The target is the Cyclic-phosphate processing Receiver domain-containing protein from Bacillaceae.

Target sequence: MKLFVDDTRPVPYGFLLANSADEAISLCEQHHFDLISLDFNLGFRKKTGLDFIKEFINRGLYVAHINIHSDDQIDVRYIIEEINLAIIEGKLNKEMMITRISY

Starting minibinder: MTLEELASELFDLIKEGQRLGNEAARSGDREDIRLLDRFLDFSFDAAEFLAKVEEKGEATEEEKARLERYAREARRYIRRIRRVLRRQRAAA

A model of the two together, with the target as the first chain:
Amino acid sequence: MKLFVDDTRPVPYGFLLANSADEAISLCEQHHFDLISLDFNLGFRKKTGLDFIKEFINRGLYVAHINIHSDDQIDVRYIIEEINLAIIEGKLNKEMMITRISY
Amino acid sequence: MTLEELASELFDLIKEGQRLGNEAARSGDREDIRLLDRFLDFSFDAAEFLAKVEEKGEATEEEKARLERYAREARRYIRRIRRVLRRQRAAA
């Protein structure tokens, strides 16, 4: 199963859609995903993809593959830094793969 | 090699390089972190190209050759990162 977290882009073929960080967390608690693809910006004054990742880690959730499809390099770096720190601290699996594929 | 075999090999190399690069970056050393960052940038380009080829369902000989070049470069990065890890262990 693949999860696409985005508030504006059309969902790619083969993905389930979450329009918010909270919806994405809820779906991750209900389903096993092999891939989660994140955007940073999920709407004006809404929780971001970074907020999702922080909550994902805090809840002890697991995925083998995180993709970041956000266009903004600064936004992407924030998400990558959070993931890398969590891997170093042993809070995420060191085998987790990170990519930047545009779907 | 088939596209499926090339894809599997390249993803395995990217995964291994990211794992080793993260381990090396735990030192906090600026140059070790820069090596991880360079590998990540390389790996993002490689994965994006592979994804576009896979979307088509087939690869040309040129595209297969490019995937093979990505795999060779990934192996070169992994050797560099392993050398860093060996130096860190020797200094411990």

Every structure and binding effect we discuss is computed, not measured in a laboratory.

## Step 1: Position 44

We begin in the binder's second helix, with F to T at position 44. Computed binding goes down sharply. F44 rests against the target's I80, I98, T99 and R100, but with threonine the binder has no reliable placement. Threonine is probably too short and polar to cover that surface, and we keep the starting design.

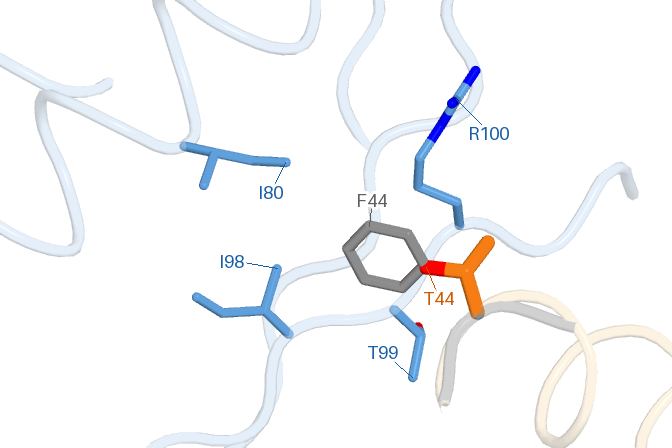
F to T at position 44, overlaid on the earlier pose, with the old side chain gray, the new one orange, and target I80, I98, T99 and R100 blue. The close-ups each come from a single predicted structure, whose polar contacts are dashed; the description keeps to bonds found in a majority of the models.

## Step 2: Position 44

What about F to V at position 44? The predicted effect is strongly negative, again without a convincing complex. Valine is nonpolar but about as small as threonine, which suggests that this patch demands reach. F44 stays.

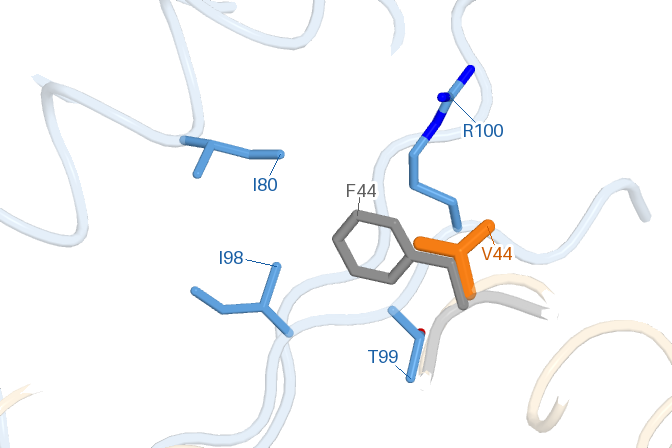
F to V at position 44, overlaid on the earlier pose, beside target I80, I98, T99 and R100.

## Step 3: Position 37

Along the same helix, we try D to I at position 37. This mutation is expected to hurt. D37 forms a salt bridge with target R77, and with isoleucine the binder's placement becomes uncertain. A hydrocarbon side chain likely makes a poor neighbour for this charged region, and we set it aside.

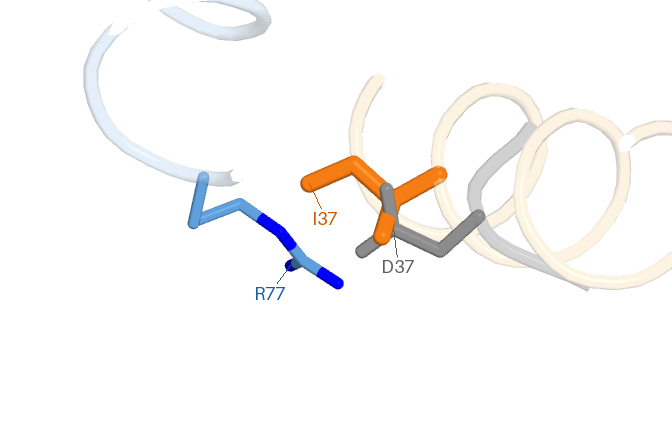
D to I at position 37, near target R77.

## Step 4: Position 37

Now take D to R at position 37. Computed binding goes up a great deal. Arginine gives up the bridge to target R77, and even sits near that like charge, but it pairs with target E81. On the binder's first helix, N22 gains a hydrogen bond to the backbone of target K94, while some packing elsewhere is lost. The new pairing and these shifts apparently outweigh the repulsion. R37 joins the running best.

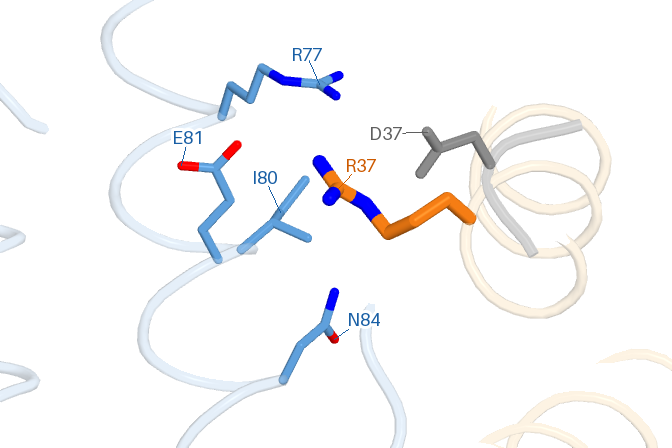
D to R at position 37, with target R77, I80, E81 and N84.

## Step 5: Position 52

Next comes K to R at position 52, in the second helix. The predicted effect is about neutral. Lysine has no steady partner, whereas arginine hydrogen-bonds to the backbone of target S102. A bond so near the target's chain end may be worth little. We keep K52.

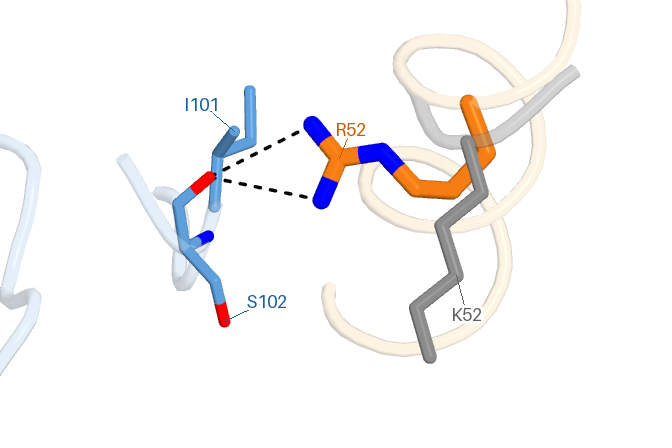
K to R at position 52, beside target I101 and S102.

## Step 6: Positions 26 and 48

Here we combine R to A at position 26 with E to R at position 48. The pair is expected to hurt badly. In the running best, R26 and E48 hydrogen-bond to the target backbone at I87 and S102, respectively. The variant has no dependable binding arrangement. Losing either bond could matter, so we cannot divide the blame, and neither mutation is kept.

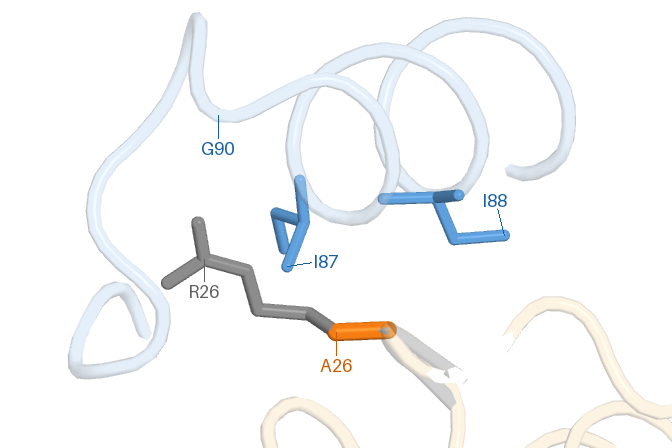
R to A at position 26, overlaid on the earlier pose, near target I87, I88 and G90.

## Step 7: Position 11

We turn to the first helix, with F to W at position 11. The predicted effect is positive. Both rings lie against M97 on a target strand, and binder A47 regains a contact with target T99 that it lost in step 4. Tryptophan's broader face plausibly covers the methionine better. We carry W11 forward.

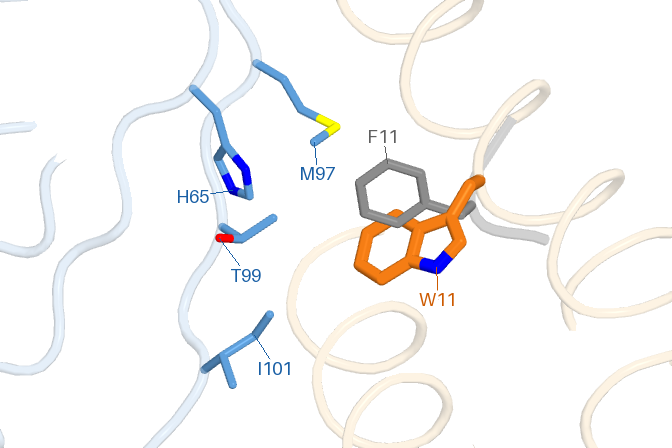
F to W at position 11, with target H65, M97, T99 and I101.

## Step 8: Position 44

Consider F to M at position 44. Computed binding stays about level. Methionine still reaches target I80, T99 and R100, though not I98. Binder D45 and E48 gain salt bridges to target R100, while W11 loses touch with target M97. A long nonpolar chain can apparently stand in for the ring, but the running best retains F44.

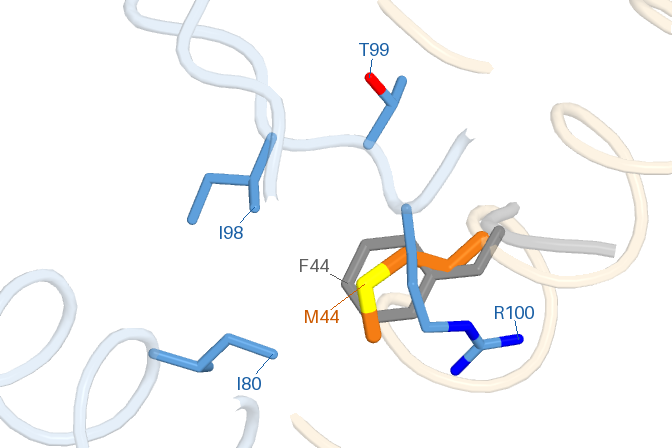
F to M at position 44, among target I80, I98, T99 and R100.

## Step 9: Position 25

With A to Y at position 25, in the first helix, we expect neither help nor harm. Alanine only grazes target I88, and tyrosine settles against it. However, binder I33 loses its own contact with I88, so we may simply be trading one contact for another. A25 remains.

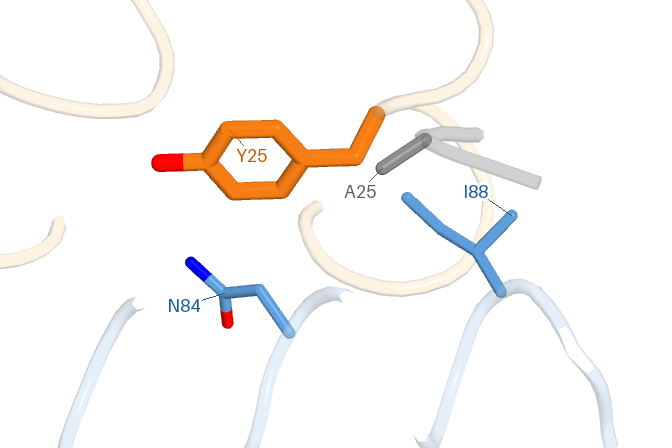
A to Y at position 25, beside target N84 and I88.

## Step 10: Positions 26 and 36

This step pairs R to P at position 26 with L to K at position 36. Together they are expected to help. Proline gives up the hydrogen bond to the backbone of target I87 and only brushes I88. Meanwhile, lysine hydrogen-bonds to target N84, which leucine hardly reached. That polar match is a tempting explanation, but neither mutation is tested alone. Both enter the running best.

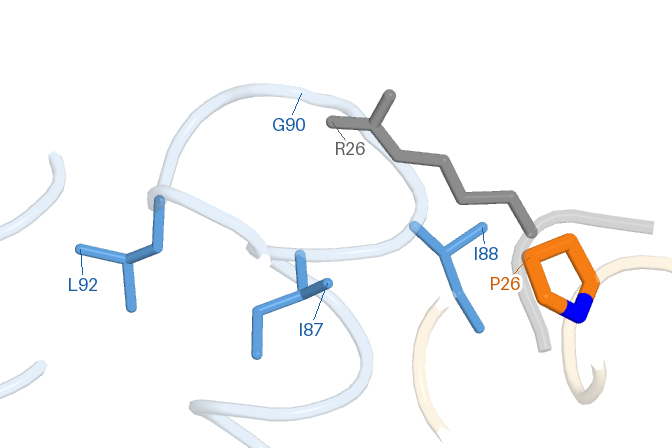
R to P at position 26, with target I87, I88, G90 and L92.

## Step 11: Positions 23 and 44

Now we make E to W at position 23 and F to T at position 44. Computed binding goes down steeply, and no trustworthy complex emerges. E23 merely skims target K94, whereas F44 covers the patch around target I80 and I98. Given step 1, the threonine is the likelier cause, although tryptophan may contribute. We keep neither.

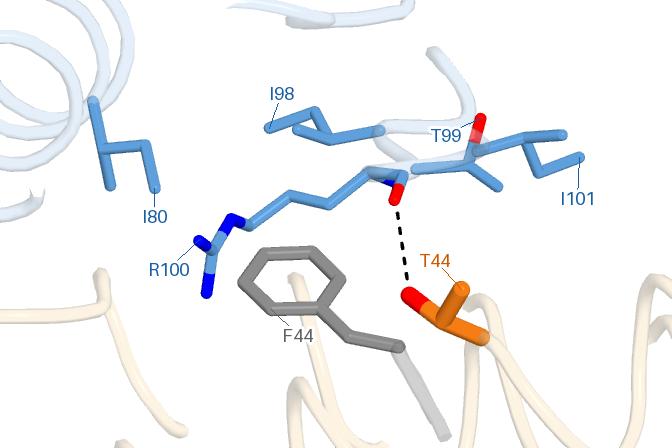
F to T at position 44, with target I80, I98, T99, R100 and I101.

## Step 12: Positions 44 and 48

Take F to G at position 44 together with E to K at position 48. The predicted effect is severely negative, leaving the binder's placement unresolved. Glycine removes the ring's packing and can loosen a helix. Lysine replaces a hydrogen-bond partner of target S102 and may be repelled by target R100. Either could be responsible, and the running best is unchanged.

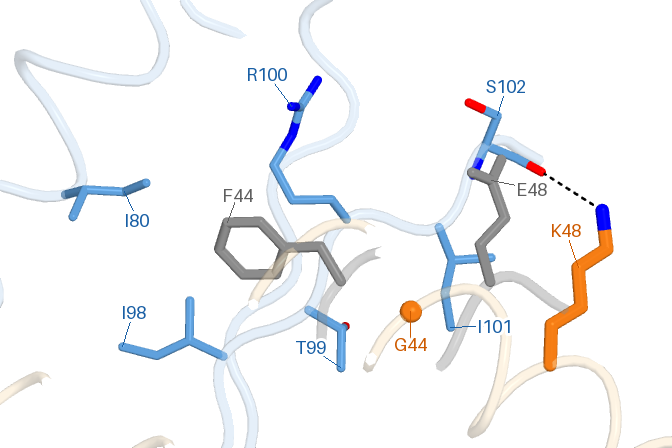
F to G at position 44 and E to K at position 48, with target I80 and I98 through S102.

## Step 13: Positions 18 and 51

Our next pair is Q to E at position 18 and A to T at position 51. It is expected to hurt greatly. Q18 hydrogen-bonds to the backbone of target I98, and A51 nestles against target I101, but the variant cannot be placed with confidence. Glutamate lacks glutamine's hydrogen-bond donor, and threonine might crowd the isoleucine. We cannot separate these effects, and both mutations are dropped.

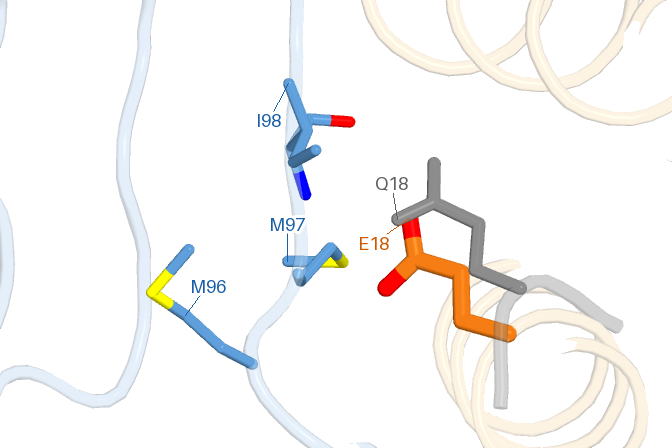
Q to E at position 18, overlaid on the earlier pose, beside target M96, M97 and I98.

## Step 14: Position 47

In the second helix, we try A to T at position 47. Computed binding is essentially unchanged. Either residue touches target T99, although binder I14 loses contact with target M97 in the variant. There seems to be room for a slightly larger side chain but no reward, so A47 stays.

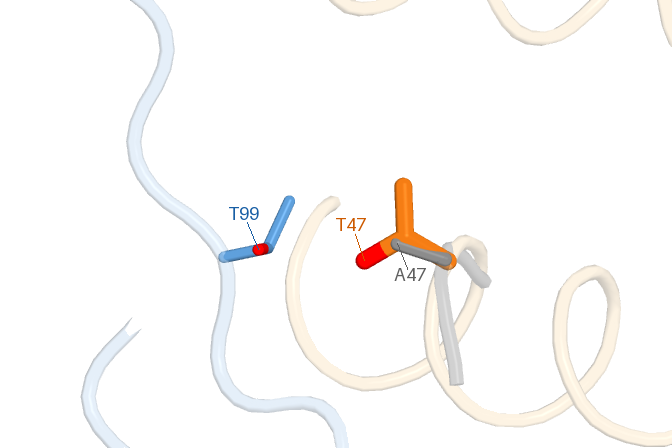
A to T at position 47, beside target T99.

## Step 15: Position 22

What happens with N to D at position 22? The predicted effect is negative. Asparagine contacts target I87 and K94 and hydrogen-bonds to the K94 backbone, while aspartate keeps only the I87 contact. Their shapes are nearly identical, so the missing amide donor is the likely reason. We retain N22.

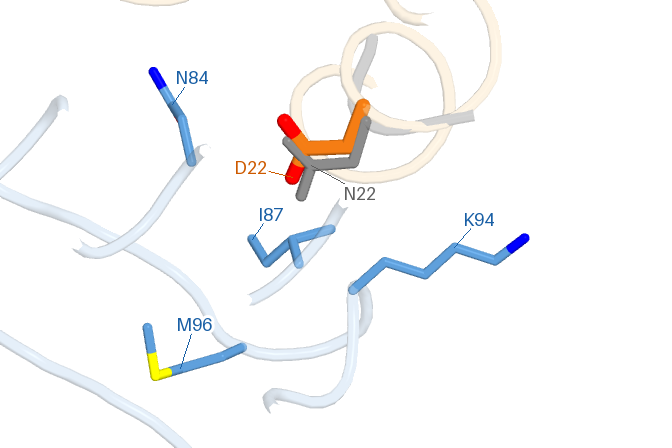
N to D at position 22, with target N84, I87, K94 and M96.

## Step 16: Position 18

Now consider Q to V at position 18. Computed binding goes down markedly, with no settled arrangement for the complex. Valine's side chain cannot reproduce glutamine's hydrogen bond to the backbone of target I98, and it is less suited to a helix. Alongside step 13, this suggests that the amide matters. Q18 stays.

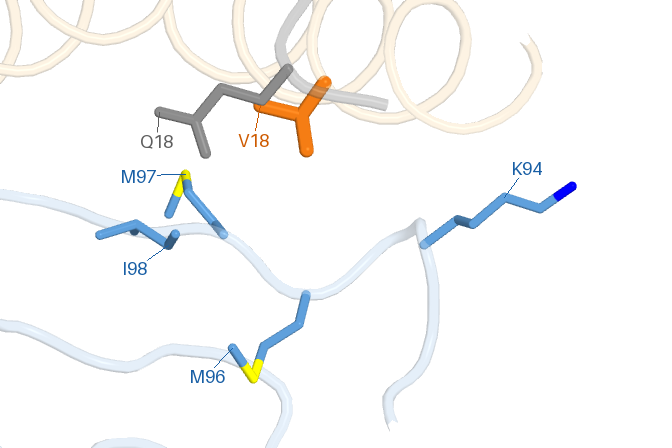
Q to V at position 18, overlaid on the earlier pose, near target K94, M96, M97 and I98.

## What the predictions favor

The overall best carries F to W at position 11, R to P at position 26, L to K at position 36 and D to R at position 37. Its predicted binding is far better than the starting design's.

Final sequence: MTLEELASELWDLIKEGQRLGNEAAPSGDREDIRLKRRFLDFSFDAAEFLAKVEEKGEATEEEKARLERYAREARRYIRRIRRVLRRQRAAA

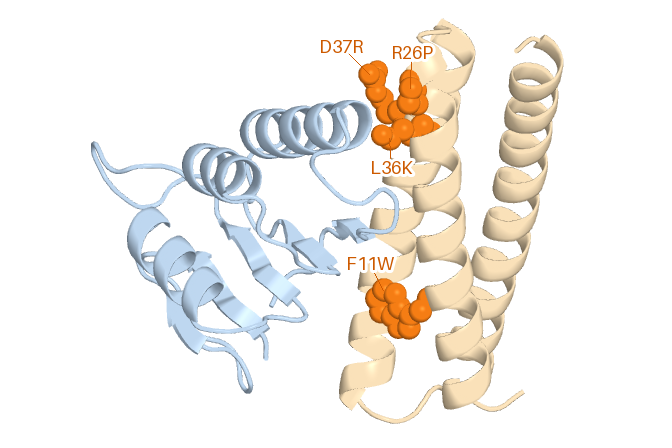
The whole final complex, with the target pale blue, the binder pale orange, and side chains that differ from the start as orange spheres.

So what does this target want? The predictions favor nonpolar cover along its M97 to I101 stretch. Binder position 44 needs a large hydrophobic side chain, with phenylalanine and methionine about equal. Tryptophan is preferred at position 11, joining I14 against target M97, and alanine suffices at positions 47 and 51.

They also favor the binder amides Q18 and N22, which hydrogen-bond to the target backbone. Facing the target's helix, arginine at position 37 gives the largest predicted gain, although its bridge to target E81 is not a steady feature of the final complex. Binder K36, bonded to target N84, is supported only in combination with P26.

The predictions argue against short side chains at binder position 44, isoleucine at 37, and replacing the amides at 18 and 22. Reversing the charge of binder E48 also looks risky, though we see it only in paired mutations. Extra contacts from positions 25 and 52 bring no computed benefit, so preserve the hydrophobic cover and those amide hydrogen bonds first.